Side-chain substitutions in a minibinder against a DUF6883 protein

The target is a DUF6883 domain-containing protein from Methylobacterium.

Target sequence: MTDGFVAVTWVVEHAKITRYLLDLSHKEGGSKAKYLLALGFTPDDPETLASALVRHALAHMPGRHVDPPIGLRRVIFEGETETPDGRSLSICAVWELTTLTEIRLITVVPLTK

Starting binder sequence: QRWRELLAALERFFRRFRRARGRKEYELEVTVTLRGGRTRTIRFRVSERRARAILRFLRRLYQ

The predicted pose of the binder on its target:
Amino acid sequence: MTDGFVAVTWVVEHAKITRYLLDLSHKEGGSKAKYLLALGFTPDDPETLASALVRHALAHMPGRHVDPPIGLRRVIFEGETETPDGRSLSICAVWELTTLTEIRLITVVPLTK
Amino acid sequence: QRWRELLAALERFFRRFRRARGRKEYELEVTVTLRGGRTRTIRFRVSERRARAILRFLRRLYQ
Repeated sequence: MTDGFVAVTWVVEHAKITRYLLDLSHKEGGSKAKYLLALGFTPDDPETLASALVRHALAHMPGRHVDPPIGLRRVIFEGETETPDGRSLSICAVWELTTLTEIRLITVVPLTK
Repeated sequence: QRWRELLAALERFFRRFRRARGRKEYELEVTVTLRGGRTRTIRFRVSERRARAILRFLRRLYQ
């Protein structure tokens, strides 16, 4: 950590990747898994998807900021980014500001037809 | 004025600042935590336009 300065920490839960986003058998996440696995993401390397989601957010800043009447502030990033292998990750990603310095991934929705 | 504010904000939040080959580019250091796994620090090179968009995100986040 550099001289005590901490920017926003982007948090992705390991289980959200392995047991939801990349899990074909998940009740609500199976279609998301089909899309993301087809792009080459694997549950054996969850860090690659986590990094791609943060790169996607950075490419689509400032995002759409939502202050719900109950719950925490959310930021929504919608659009596409190129993966390192030239494919297109086209998603709507929803993040939640859990502390002053921490933003946590809630979900990913593919923008496929 | 806004340019100096942008540079100060980038330095406060991102710490790493580089220019390359006569164009204004920034190298940003972002902490990504895979909770239940490992924490990674990742680095991005971004244009000035994208850096300004990131600053707008940060300013709105902390309003």

All structures and effects here are computed predictions, and none has been confirmed by experiment.

The first candidate is R15Q/R35K, and its predicted affinity is lower than that of the starting binder, our initial reference. Binder R15 has no stable contact, whereas R35 lies against target V11 and E13 and forms a salt bridge with E102. Lysine keeps the charge but may not reproduce that geometry, although the candidate's placement is too uncertain to tell.

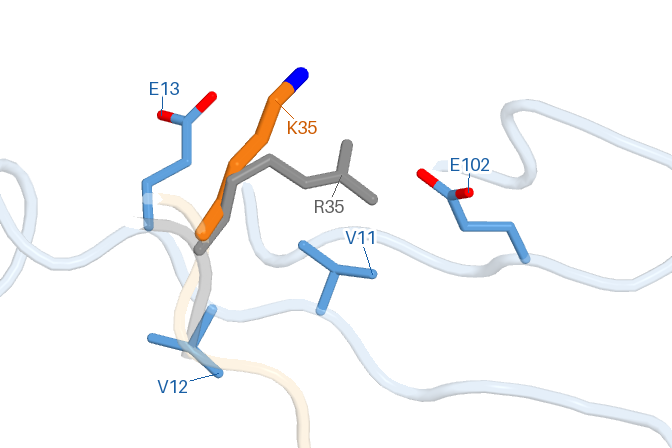
R35K near target V11, V12, E13 and E102, with the old side chain gray, the new one orange and target residues blue. Here and below, any dashes link polar atoms that lie close in one sampled model; some don't hold up in repeat predictions, and the text doesn't count them.

For F13I/F14W, the predicted effect is negative. Binder F13 rests on target F5, which F14 only grazes. Isoleucine may fit that aromatic neighbor less well, but the new complex is not reliably modelled.

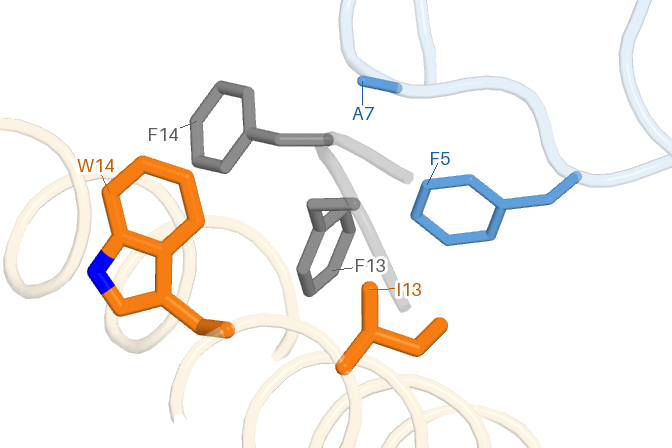
F13I/F14W laid onto the reference pose, beside target F5 and A7.

F14H/R15Q is disfavored by the calculation. Neither original binder residue has much contact to lose, and the candidate finds no dependable position, so the contacts leave this result unexplained.

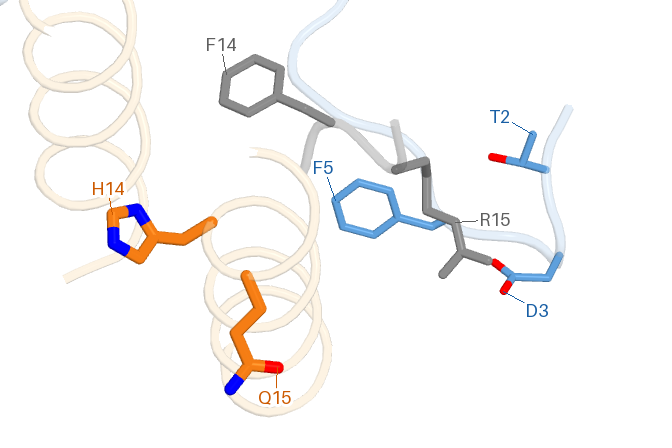
F14H/R15Q overlaid on the reference pose, with target T2, D3 and F5.

With V30A/F57L, predicted affinity decreases sharply. Binder V30 meets target W10 and L58, while F57, on the second helix, sits among target W10, M61, P62, H65, V75 and F77. No trustworthy pose emerges, but both replacements are smaller and plausibly leave hydrophobic surface uncovered.

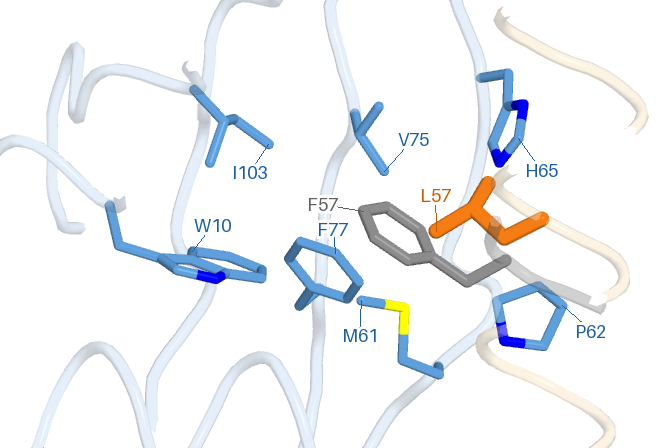
F57L among target W10, M61, P62, H65, V75, F77 and I103.

F13Q/F14Y is expected to reduce affinity. Both binder positions become more polar beside target F5, whose ring offers no good hydrogen-bonding partner. This mismatch is only a guess, since the binding mode is unresolved.

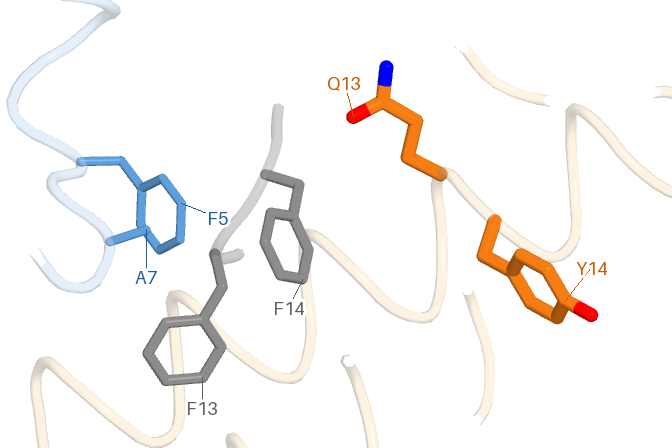
F13Q/F14Y superimposed on the reference pose, near target F5 and A7.

L34K/I42Q has a strongly negative predicted effect. Binder L34 nestles among target V12, H14, P46 and E47, and I42 covers target V54. The candidate cannot be placed with confidence; burying charged or polar groups at these sites is probably costly, even with acidic E47 nearby.

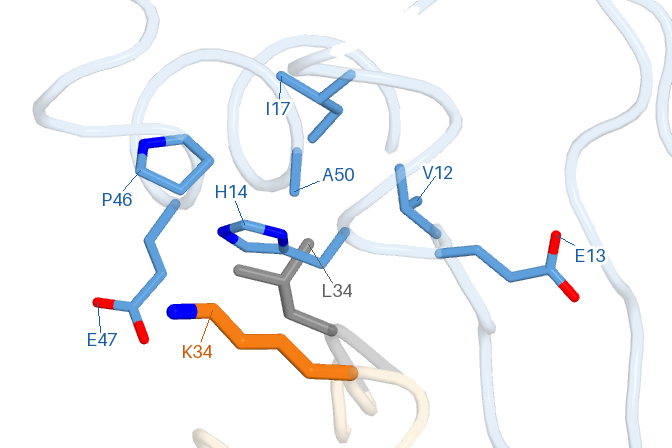
L34K with target V12, E13, H14, I17, P46, E47 and A50.

Predicted affinity is lower for I42F/R56A. Binder R56 only brushes target P62, while I42 lies on the target helix at V54. A rigid ring may fit there poorly, but the uncertain pose cannot separate the two substitutions.

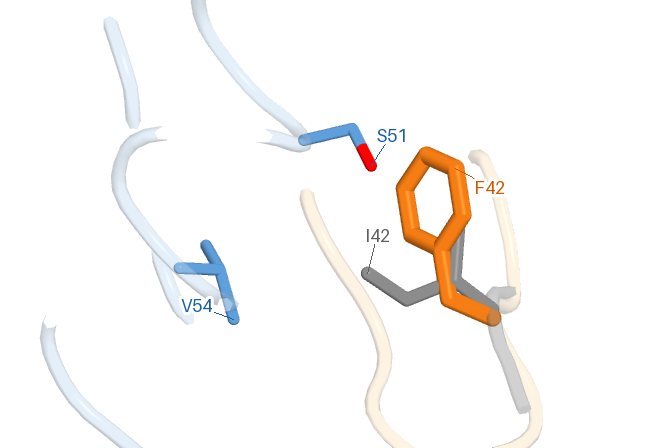
I42F beside target S51 and V54.

R16F/T31P is favored by the calculation and becomes the reference. Binder position 16 has no lasting target contact before or after. T31 makes a backbone hydrogen bond with target W10, which P31 only skims, and binder F44 loses contact with target R55. These changes do not explain the gain; an effect on the binder's own fold is possible.

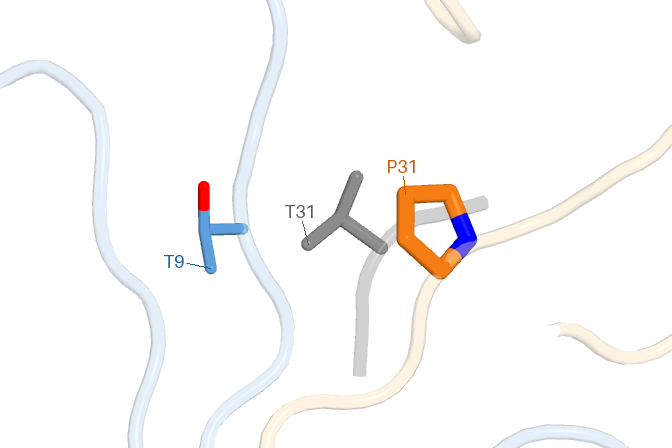
T31P next to target T9.

With R15I/L58I, predicted affinity decreases. Binder I15 gains a faint contact with target V6, while binder position 58 loses one with target V8. Elsewhere, binder R35 comes close to target R104, and repulsion between these positive charges may offset the added packing of binder F44 and F57.

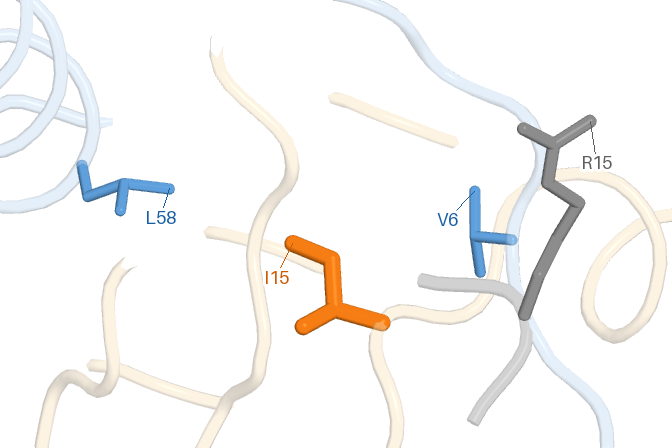
R15I with target V6 and L58, the old binder laid onto the new pose.

F13G/L34F is expected to reduce affinity greatly. Binder F13 now touches the target only lightly, around V6 to V8, and glycine shifts that contact to G4 and F5 while possibly weakening the first helix. F34 reaches target E47 and A50 but gives up leucine's contacts with V12, H14 and P46, suggesting that the ring does not fit the same recess.

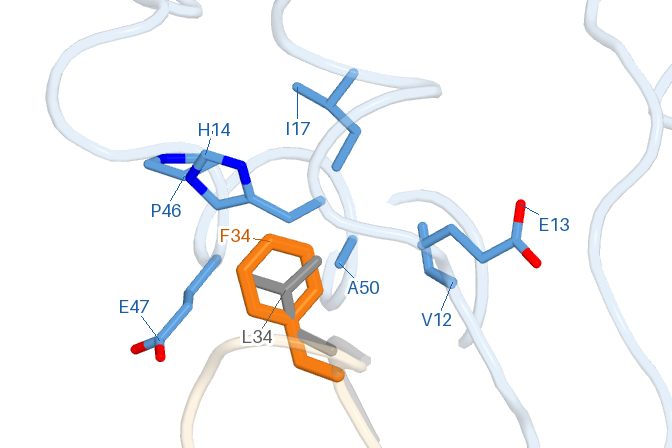
L34F amid target V12, E13, H14, I17, P46, E47 and A50.

The calculation strongly disfavors R15P/I42A. Binder I42 spans target S51, V54 and R55, whereas alanine scarcely reaches S51, and the backbone of neighboring R43 loses its hydrogen bond to target R55. New contacts, including binder P15 against target A7, apparently do not compensate for the uncovered helix face.

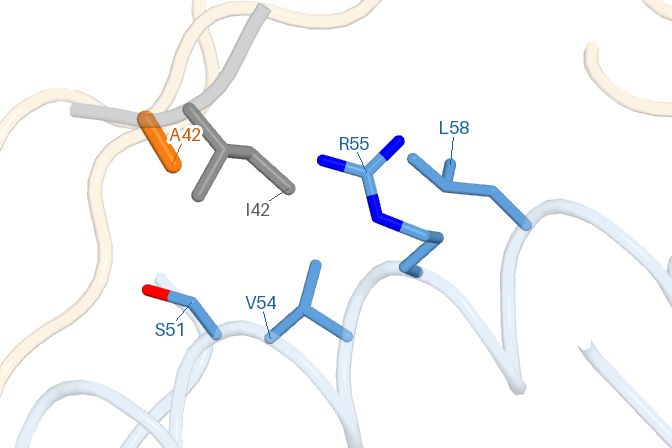
I42A facing target S51, V54, R55 and L58.

For V32S/T33Y, predicted affinity is much lower. Binder V32 covers target A50 and V54, and the small, polar serine leaves them for W10. Y33 keeps the backbone pairing with target W10 and V12 and adds a hydrogen bond to E102. The lost hydrophobic cover therefore seems the likelier cause, though neither substitution is tested alone.

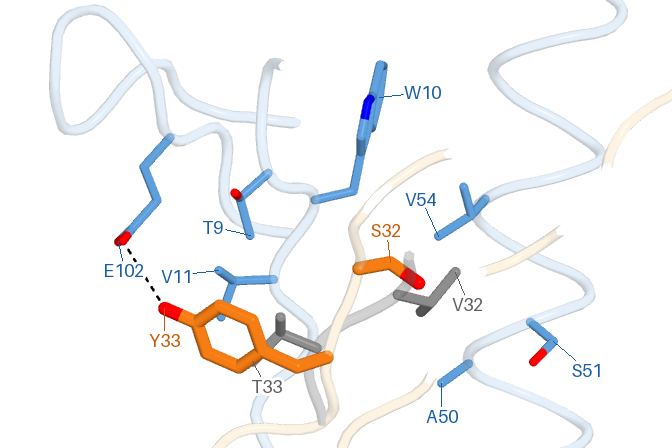
V32S/T33Y with target T9, W10, V11, A50, S51, V54 and E102.

L61I/Y62L has a positive predicted effect and is carried forward. At the binder's C-terminus, I61 retains target L97 but loses its contacts with H65 and R73. L62 stays on target L100, trades V8 for V6 and gives up tyrosine's hydrogen bond to the L100 backbone. Binder R12 gains a backbone hydrogen bond with target V6, and F13 settles against the same residue. The smaller leucine may let this target loop sit closer to the first helix.

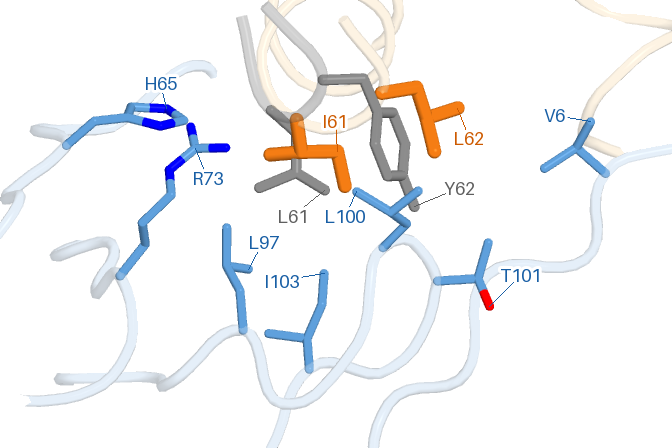
L61I/Y62L near target V6, H65, R73, L97, L100, T101 and I103.

With L34N/I61M, predicted affinity decreases steeply. Binder N34 hydrogen-bonds to the backbone of target V12 and keeps H14, but no longer lies against P46 and E47. M61 adds target V8 and T101 to L97, while binder L62 loses V6. As with lysine and phenylalanine, the inference is that position 34 needs leucine's shape as well as its nonpolar character.

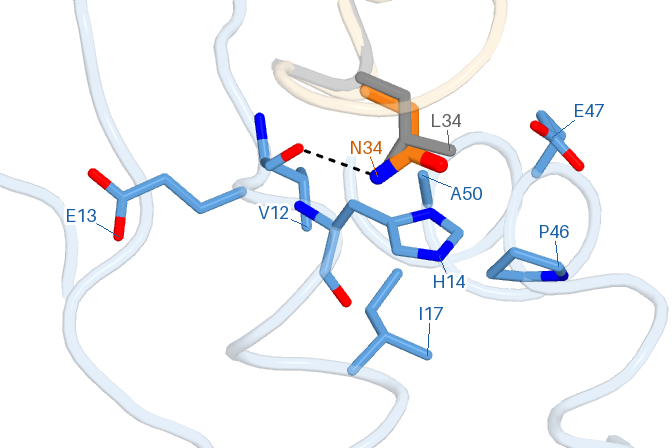
L34N surrounded by target V12, E13, H14, I17, P46, E47 and A50.

I54V/F57Y is heavily disfavored by the calculation. Binder I54 leans on target M61, and F57 fills the pocket between target W10, V75, F77, I103 and their neighbors. Valine shortens one side chain, and tyrosine would put a hydroxyl into largely nonpolar surroundings. Either could matter, and the model offers no reliable arrangement to decide between them.

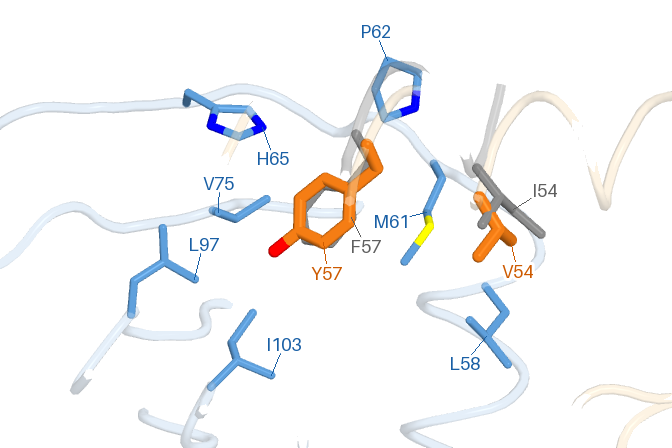
I54V/F57Y with target L58, M61, P62, H65, V75, L97 and I103.

F44Y/A53V is expected to enhance affinity and becomes the reference. Binder Y44 keeps the ring contacts with target R55 and L58 and adds a hydrogen bond to the backbone of A59, so this hydroxyl finds a partner. V53 sits firmly on target M61, which alanine hardly reaches, and binder R50 gains a hydrogen bond to the target L58 backbone. Either substitution, or both, could account for the gain.

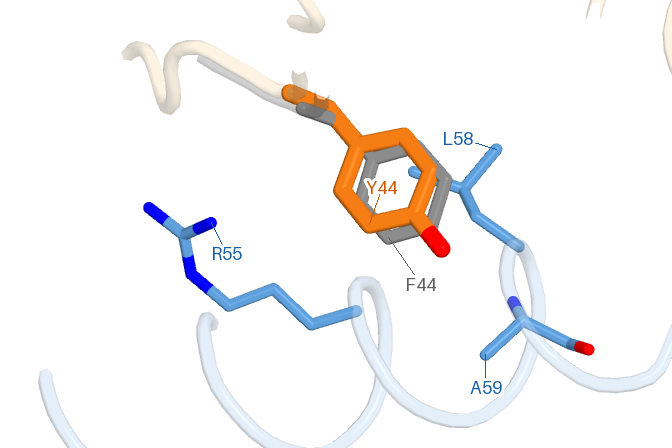
F44Y alongside target R55, L58 and A59.

For E27N/R50Q, the predicted effect is negative. Binder position 27 stays clear of the target. R50 donates hydrogen bonds to the backbone of target L58 and A59, at the end of a helix where exposed carbonyls suit a positive group. The shorter, neutral glutamine holds no contact there, which probably explains the decline.

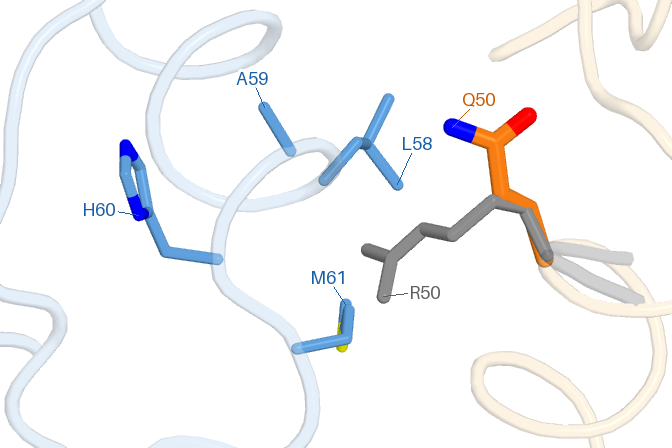
R50Q near target L58, A59, H60 and M61.

The best design overall carries R16F/T31P/F44Y/A53V/L61I/Y62L. Its predicted affinity is much higher than that of the starting binder, and its interface is modelled with confidence.

Final binder sequence: QRWRELLAALERFFRFFRRARGRKEYELEVPVTLRGGRTRTIRYRVSERRARVILRFLRRILQ

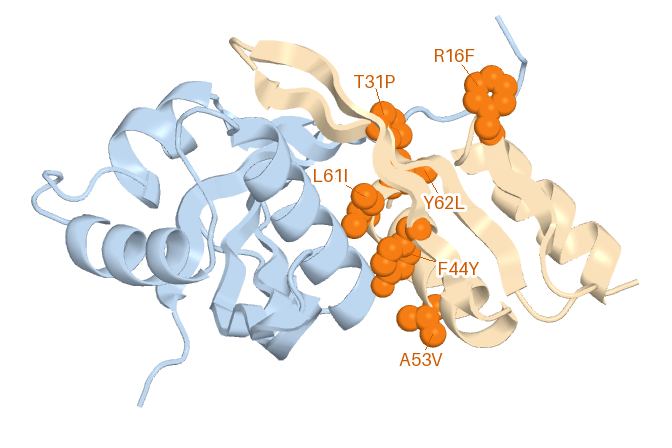
The whole final complex, with the target pale blue, the binder pale orange and the substituted side chains as orange spheres.

For this target, the predictions favor a binder strand that pairs with target W10, V12 and H14 through the backbone of positions 33 and 35, with R35 reaching target E13 and E102. Beside it, they favor aliphatic side chains of the right size: V32 and I42 against the target helix around V54, and L34 between target V12 and P46. On the second helix, they favor F57 in the hydrophobic pocket, V53 and I54 against target M61, and I61 and L62 near target L97 and L100. Polar groups appear useful where they have partners, as binder Y44 and R50 do in the target backbone at L58 and A59.

The calculation disfavors candidates that put small or polar residues at binder positions 32, 34 or 42, add rings at 34 or 42, or replace F13, R35, R50 or F57. Because every candidate changes two residues, each preference remains an inference, best supported at positions 34, 42 and 57, where different replacements repeatedly accompany large predicted losses.